# Mutating a minibinder against a putative cytoplasmic protein from Enterobacteriaceae

The binder covers a broad, mostly helical face of the target, a putative cytoplasmic protein from Enterobacteriaceae, where hydrophobic patches lie among acidic and polar side chains. All structures and changes in binding described here are computed, not measured.

Target sequence: MIADALKATEALKAAVPLLAGNAGEKEYSEALELMEYLLLNDPTSPLQDLLSLKISQYENTLPEVIAFREQMDTLPPGIAVLKTLMDQHQLNQSDFQQEIGSKSMVSRVLRGERQLTTEHIRKLSQRFGISPALFI

Starting binder, 65 residues in three helices: MVKLLRQLMRQVAEALGSEERKKALEIIKRKRKYEYSPNSERIYVLVKDEVNRELKEKGIKLELQ

Computed backbone of the complex, before any changes:
Amino acid sequence: MIADALKATEALKAAVPLLAGNAGEKEYSEALELMEYLLLNDPTSPLQDLLSLKISQYENTLPEVIAFREQMDTLPPGIAVLKTLMDQHQLNQSDFQQEIGSKSMVSRVLRGERQLTTEHIRKLSQRFGISPALFI
Amino acid sequence: MVKLLRQLMRQVAEALGSEERKKALEIIKRKRKYEYSPNSERIYVLVKDEVNRELKEKGIKLELQ
Repeated sequence: MIADALKATEALKAAVPLLAGNAGEKEYSEALELMEYLLLNDPTSPLQDLLSLKISQYENTLPEVIAFREQMDTLPPGIAVLKTLMDQHQLNQSDFQQEIGSKSMVSRVLRGERQLTTEHIRKLSQRFGISPALFI
Repeated sequence: MVKLLRQLMRQVAEALGSEERKKALEIIKRKRKYEYSPNSERIYVLVKDEVNRELKEKGIKLELQ
């Protein structure tokens, strides 16, 4: 068993270089293609979990991903949620008179110049049927 | 850069047969624009809820978590 498992592992690393850890963009792209194939054609494959782990590890080392995530961690959660709701429901800044106020007030909230108040959050959560905790 | 869609795609792949799986995966792929939204944990909930609504509209019996 031990020898057979080690041999199979080396063959797998040769076929799917991302699993070996010294891989660049080409090997990452190939792993994404394999992952999509498995999702469609072999959804119970144990290779899916291994690929998912290695794909995530590669993505987390990319400088643009690291920088983007650091920027996102500094945005108020309420602004991110509000922008997402606007996009999902095709709403603009004038569509929040009952929950927030004027278009000008909504613009200030979206730019981070004003915070969503507890009352804003209560009304938004009621309108969209989501937990108030998502805004905090 | 791909965080929340992979989680949803795995649930679909594990739960649905071939035809419904393809339909559900196409719904999820159209949400790609949310991959790098701030505070991905919160955005996950919003995207998951949107996908669940679309699955229900297409008669697919699955509720993503």

Each round mutates the working design, meaning the best binder so far. Mutations are always in the binder, and target residues are marked as such.

## Round 1: Arg10→Leu/Leu46→Phe

Arg10, in helix 1, has no stable contact, while Leu46, in helix 3, nestles among target Val81, Thr84, Leu85 and Ile130. The variant is predicted to show much weaker binding than the starting design and is discarded. No reliable bound structure emerges. Phenylalanine may be too bulky here, although neither mutation is isolated.

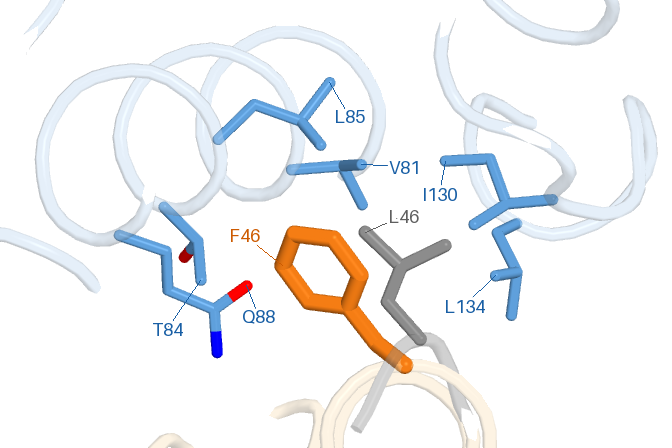
Leu46→Phe beside target Val81, Thr84, Leu85 and Ile130, with the old side chain gray, the new one orange and target residues blue. Throughout, dashed lines are the polar contacts of just the one model drawn; the text goes by what most predictions agree on, which may be fewer bonds.

## Round 2: Ala13→Glu/Arg21→Asn

Ala13 (helix 1) grazes target Leu39, and Arg21 (helix 2) grazes target Leu40. The change seems to hurt predicted binding and is dropped. Glu13 reaches target Pro43, while Asn21 remains marginal. A carboxylate may be poorly suited to this nonpolar patch.

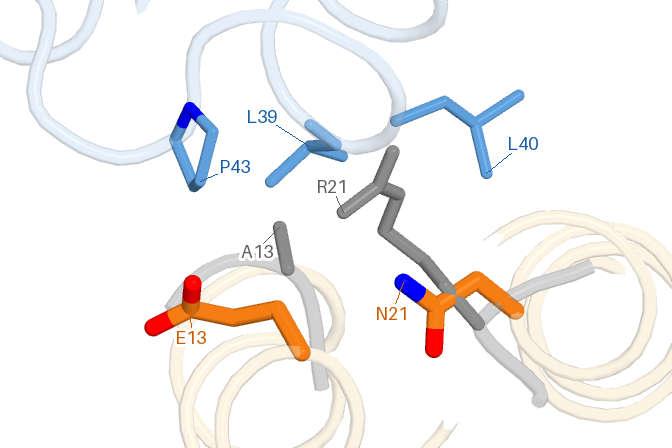
Ala13→Glu/Arg21→Asn near target Leu39, Leu40 and Pro43.

## Round 3: Pro38→Thr/Leu46→Phe

Pro38, in the loop before helix 3, rests on target Met72, and Leu46 occupies its hydrophobic pocket. Put simply, the pair makes the modelled binder stick far less tightly, and it is rejected. Again no dependable complex forms. Phe46, shared with round 1, is the likeliest cause.

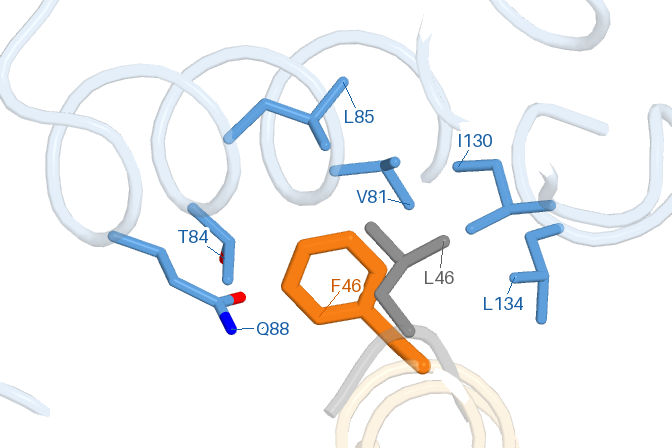
Leu46→Phe among target Val81, Thr84, Leu85 and Ile130.

## Round 4: Arg6→Trp/Tyr36→Phe

Arg6 (helix 1) only brushes target Ser52, while Tyr36 (helix 2) lies against target Phe68. The predicted effect is favorable, and this becomes the working design. Trp6 spreads over target Met35, Leu39, Ser52 and Ile55. Phe36 largely leaves target Phe68, which Pro38 now contacts. Burial of hydrophobic surface by the indole probably drives the gain, though the mutations are not separated.

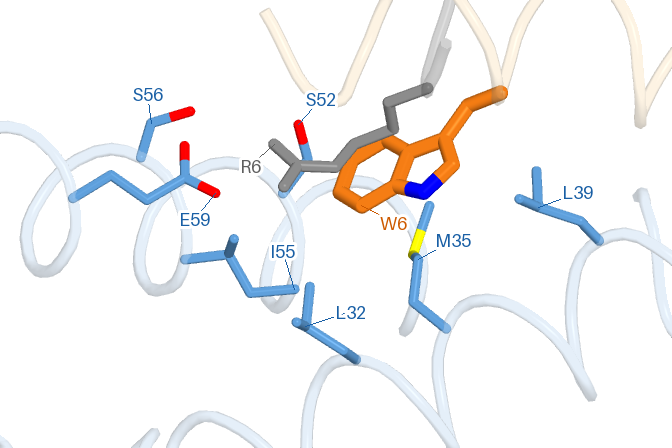
Arg6→Trp with target Met35, Leu39, Ser52 and Ile55.

## Round 5: Glu14→Gln/Lys31→Gln

Neither Glu14 (helix 1) nor Lys31 (helix 2) holds a lasting contact. With these mutations, the binder is expected to bind less strongly, so they are set aside. Gln31 hydrogen-bonds to target Gln88, but binder Glu50 loses its own bond to that residue, and packing by Pro38 and Ile43 diminishes. The new bond may simply displace a useful one.

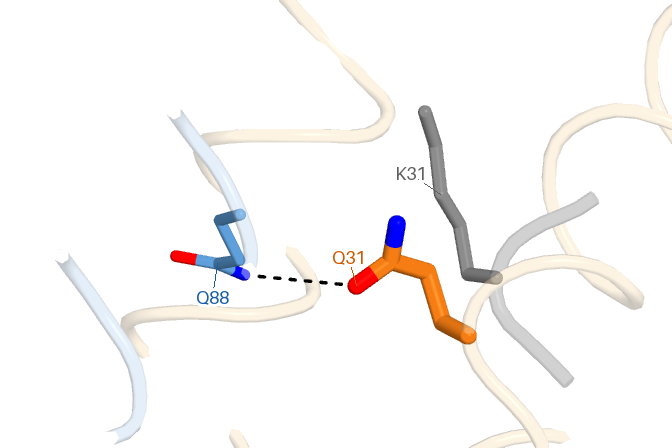
Lys31→Gln beside target Gln88.

## Round 6: Arg10→Lys/Glu14→Gln

In the working design, Arg10 lies against target Leu39 and hydrogen-bonds to target Gln48, while Glu14 makes no contact. Predicted binding is on par with the working design, which stays. Lys10 keeps the packing without the hydrogen bond, suggesting that this bond contributes little.

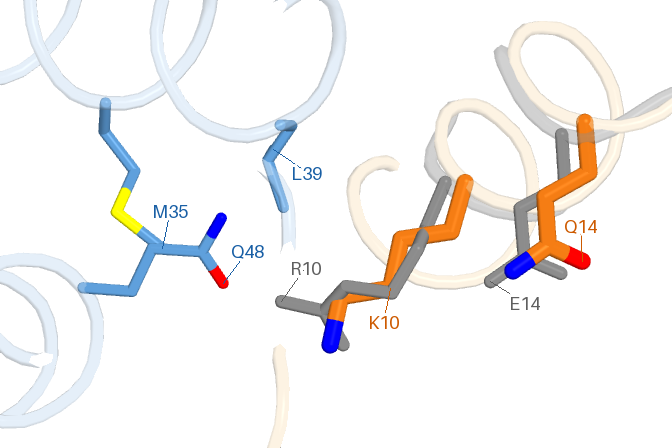
Arg10→Lys/Glu14→Gln with target Met35, Leu39 and Gln48.

## Round 7: Leu46→Val

Leu46 contacts target Val81, Thr84, Leu85 and Ile130, and its backbone bonds to target Gln88. Shortening it seems to hurt modelled binding, so leucine stays. Val46 no longer reaches target Ile130, and both it and Glu50 lack hydrogen bonds to target Gln88. Despite new contacts from helix 2, the pocket appears underfilled.

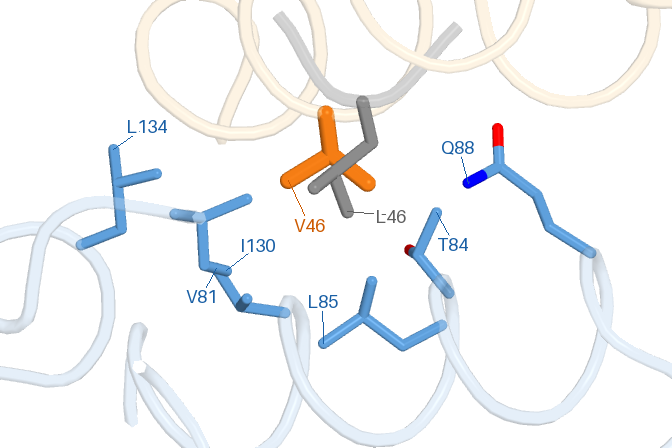
Leu46→Val with target Val81, Thr84, Leu85, Gln88 and Ile130.

## Round 8: Arg10→Lys/Glu14→Gln/Leu25→Ile

The round 6 pair returns, joined by a mutation of Leu25, which sits in helix 2 against target Leu40. The binder is predicted to stick about as tightly as before, and the working design stands. Lys10 again retains target Leu39, and Ile25 retains target Leu40, so either aliphatic isomer apparently serves.

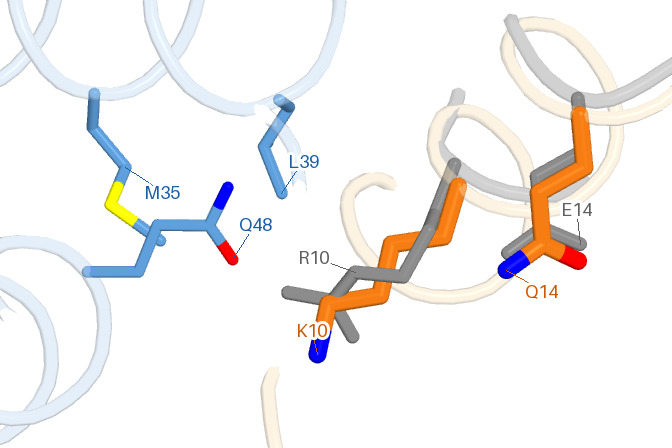
Arg10→Lys/Glu14→Gln near target Met35, Leu39 and Gln48.

## Round 9: Lys3→Gly

Lys3, in the N-terminal loop, lightly touches target Ser56. The computed effect is unfavorable, and the variant is dropped. Gly3 is equally marginal. Binder Tyr34 loses packing against target Asp87, but Arg10, Ala13 and Arg21 gain interactions, so the contacts offer no clear explanation.

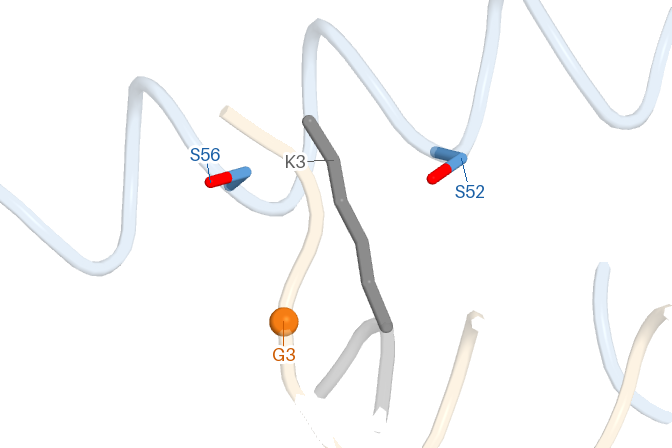
Lys3→Gly beside target Ser52 and Ser56.

## Round 10: Ile43→Val/Leu46→Lys

These helix 3 neighbors share target Thr84, with Ile43 also covering target Ala80 and Leu46 filling the adjacent pocket. So mutated, the binder is expected to bind far less strongly and is discarded. No credible complex is obtained. Burying a charge among hydrophobic side chains is the probable cost, though Val43 may contribute.

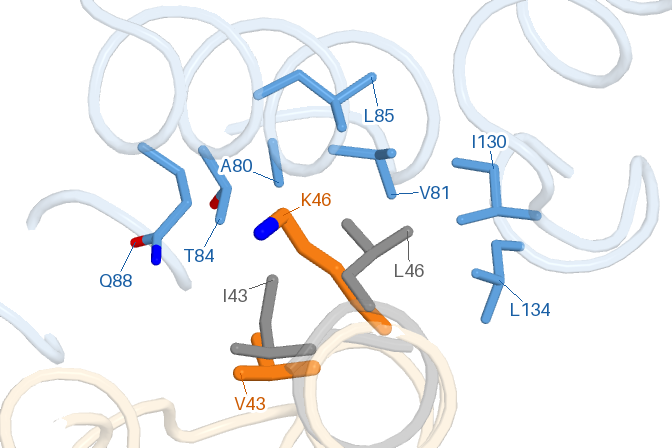
Ile43→Val/Leu46→Lys with target Ala80, Val81, Thr84, Leu85 and Ile130.

## Round 11: Val2→Leu/Lys33→Asp

Val2 has no persistent contact, whereas Lys33 (helix 2) forms a salt bridge with target Asp87. The variant is predicted to bind much more weakly and is rejected. Leu2 reaches target Leu32, Ile55 and Glu59, but Asp33 disengages, the binder shifts, and Pro38 leaves target Phe68 and Met72. Charge reversal opposite an aspartate plausibly outweighs the added packing.

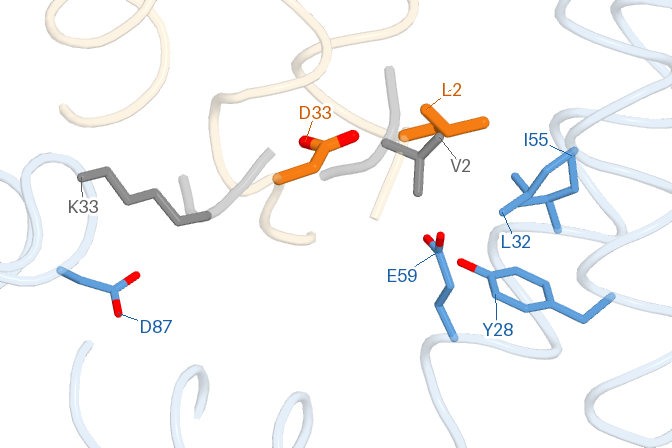
Val2→Leu/Lys33→Asp with target Leu32, Ile55, Glu59 and Asp87.

## Round 12: Lys3→Gly/Leu5→Thr/Asn39→Asp

Lys3 skims target Ser56, and neither Leu5 (helix 1) nor Asn39 (loop) engages the target. The change seems to help predicted binding, and all three mutations are carried forward. The Gly3 backbone hydrogen-bonds to target Ser56, Trp6 trades target Leu39 for Leu32, and Arg10 pairs with target Asp49. Thr5 makes no contact, and Asp39 grazes target Ala80. Since Gly3 alone fared worse, its companions evidently matter, perhaps by reseating helix 1.

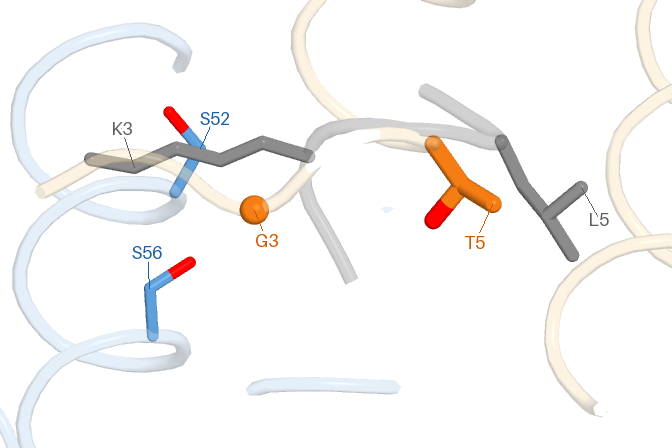
Lys3→Gly/Leu5→Thr near target Ser52 and Ser56.

## Round 13: Glu14→Gln/Ser18→Ile

Glu14 and Ser18 (helix 2) both lack stable contacts. In the model, the pair makes the binder stick more tightly, and it joins the working design. Ile18 and Arg21 settle against target Leu40, and Trp6 and Ala13 against target Leu39, although the Gly3 hydrogen bond lapses. Gln14 remains unengaged, so added hydrophobic cover from Ile18 is the likelier, though unproven, explanation.

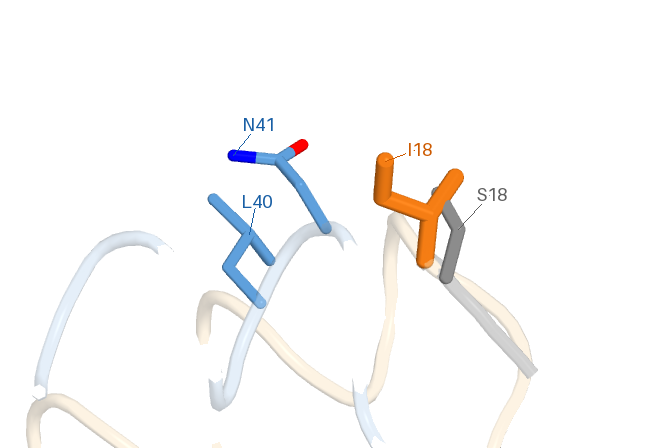
Ser18→Ile beside target Leu40 and Asn41.

## Round 14: Ala13→Val/Pro38→Gly/Asp39→Phe

Ala13 contacts target Leu39, while loop residues Pro38 and Asp39 contact target Met72 and Pro77, respectively. The predicted effect is unfavorable, so none is kept. Val13 adds target Leu40, but Trp6 loses target Leu39, Gly38 only brushes target Asp73, and Phe39 finds no partner. Losing proline's packing and rigidity may be part of the cost.

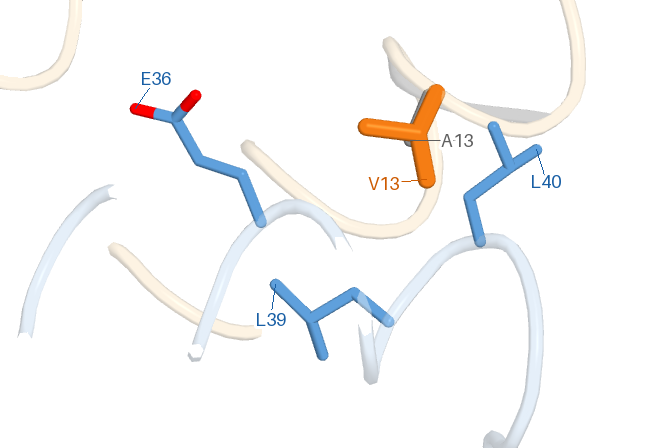
Ala13→Val near target Glu36, Leu39 and Leu40, with the old binder laid onto the new pose.

## Round 15: Glu35→Asp

Glu35 (helix 2) makes glancing contact with target Glu59 and Arg69. With aspartate here, the binder is expected to bind more strongly, and the mutation is adopted. The Asp35 backbone hydrogen-bonds to target Arg69, Val2 meets target Ser52 and Leu53, and Gly3 regains its bond to target Ser56. The shorter side chain may allow closer seating, despite lying near the like-charged target Glu59.

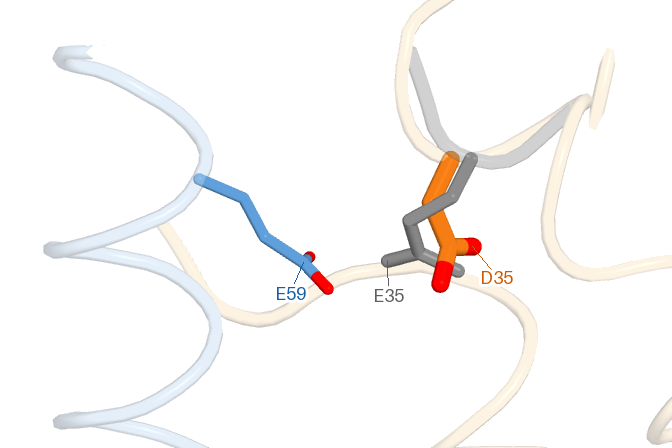
Glu35→Asp beside target Glu59.

## Round 16: Met1→Pro/Tyr34→Leu

Met1 grazes target Ser56 and Asn60. Tyr34 (helix 2) lies across target Thr84 and Asp87, hydrogen-bonding to the latter. Predicted binding is weaker than that of the working design, which is retained. Pro1 gains a backbone bond to target Asn60, but Leu34 keeps only target Thr84, and Pro38, Ile43 and Val45 lose packing. Tyrosine's ring and hydroxyl probably help secure this region.

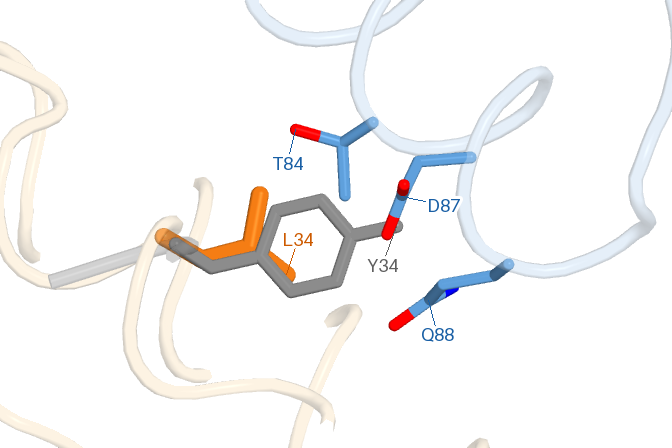
Tyr34→Leu with target Thr84, Asp87 and Gln88.

## Round 17: Met1→Gly/Arg32→Gln

Met1 is peripheral, while Arg32 (helix 2) forms a salt bridge with target Glu59. The change seems to hurt predicted binding badly and is rejected. Gly1 skims target Glu59, Gln32 detaches, and Gly3 and Trp6 lose contacts. Removing the positive charge may leave binder Asp35 and target Glu59 uncompensated, although an effect of Gly1 cannot be excluded.

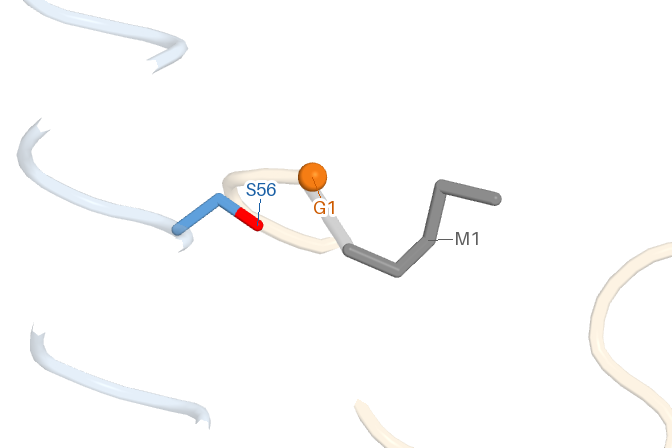
Met1→Gly near target Ser56, with the old binder laid onto the new pose.

## Round 18: Lys22→Arg

Lys22 (helix 2) leans on target Leu40. The modelled binder sticks about as tightly as before, so lysine stays. Arg22 makes the same contact, presumably because both side chains offer a long aliphatic stem.

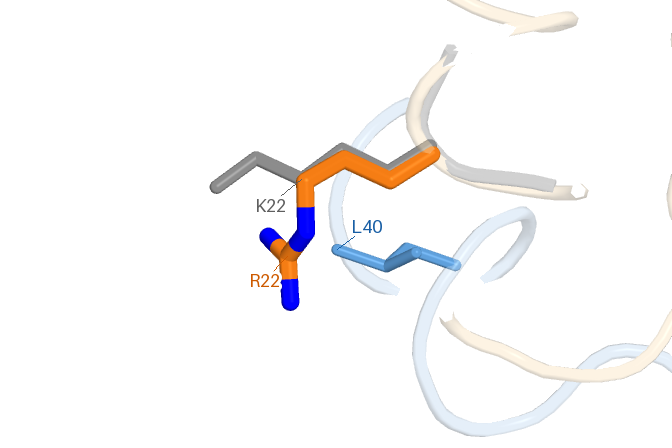
Lys22→Arg beside target Leu40.

## Round 19: Lys29→Leu/Glu50→Ala

Lys29 (helix 2) pairs with target Glu36, and Glu50 (helix 3) hydrogen-bonds to target Gln88. The computed effect is unfavorable, and neither mutation is kept. Leu29 touches target Glu36 without balancing its charge, and Ala50 hardly reaches target Gln88. Either lost polar interaction could be responsible.

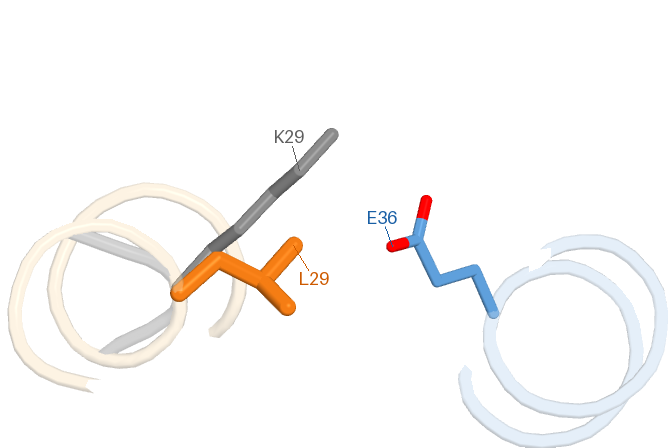
Lys29→Leu beside target Glu36.

## The resulting design

The best design comes from round 15 and carries Lys3→Gly/Leu5→Thr/Arg6→Trp/Glu14→Gln/Ser18→Ile/Glu35→Asp/Tyr36→Phe/Asn39→Asp. It is predicted to bind far better than the starting binder, with a confidently modelled interface.

Final sequence: MVGLTWQLMRQVAQALGIEERKKALEIIKRKRKYDFSPDSERIYVLVKDEVNRELKEKGIKLELQ

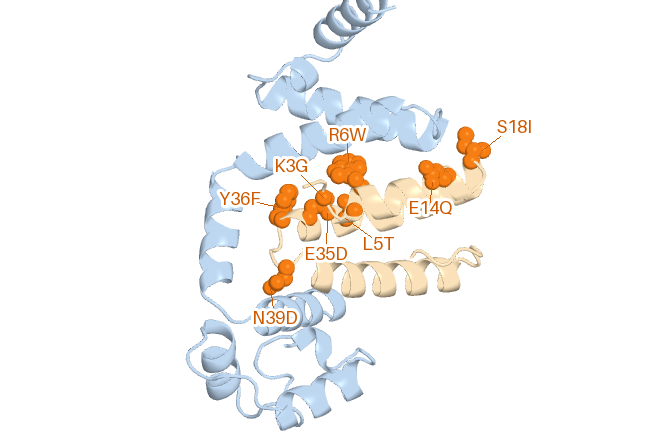
The final complex, with the target pale blue, the binder pale orange and side chains that differ from the start as orange spheres.

## What this target wants from a binder

The predictions favor hydrophobic cover at three sites. Binder Leu46 fills the pocket of target Val81, Thr84, Leu85 and Ile130, flanked by binder Arg42, Ile43 and Val45. Binder Trp6 spans target Leu32, Met35, Leu39 and Ile55. Binder Met9, Ala13, Ile18 and Leu25 cover target Leu39 and Leu40, where position 25 tolerates isoleucine and position 22 accepts lysine or arginine.

Between these sites, the predictions favor positive charges facing acids: binder Lys29, Arg32 and Lys33 pair with target Glu36, Glu59 and Asp87, respectively. They also favor binder Tyr34 at target Asp87, Glu50 at target Gln88, Pro38 at target Phe68 and Met72, and aspartate over glutamate at position 35. Much of this evidence comes from combined mutations, so individual contributions remain inferences.

The models argue against smaller, bulkier or charged replacements for Leu46, against removing or reversing those three positive charges, and against gaining a peripheral contact at the expense of an established one.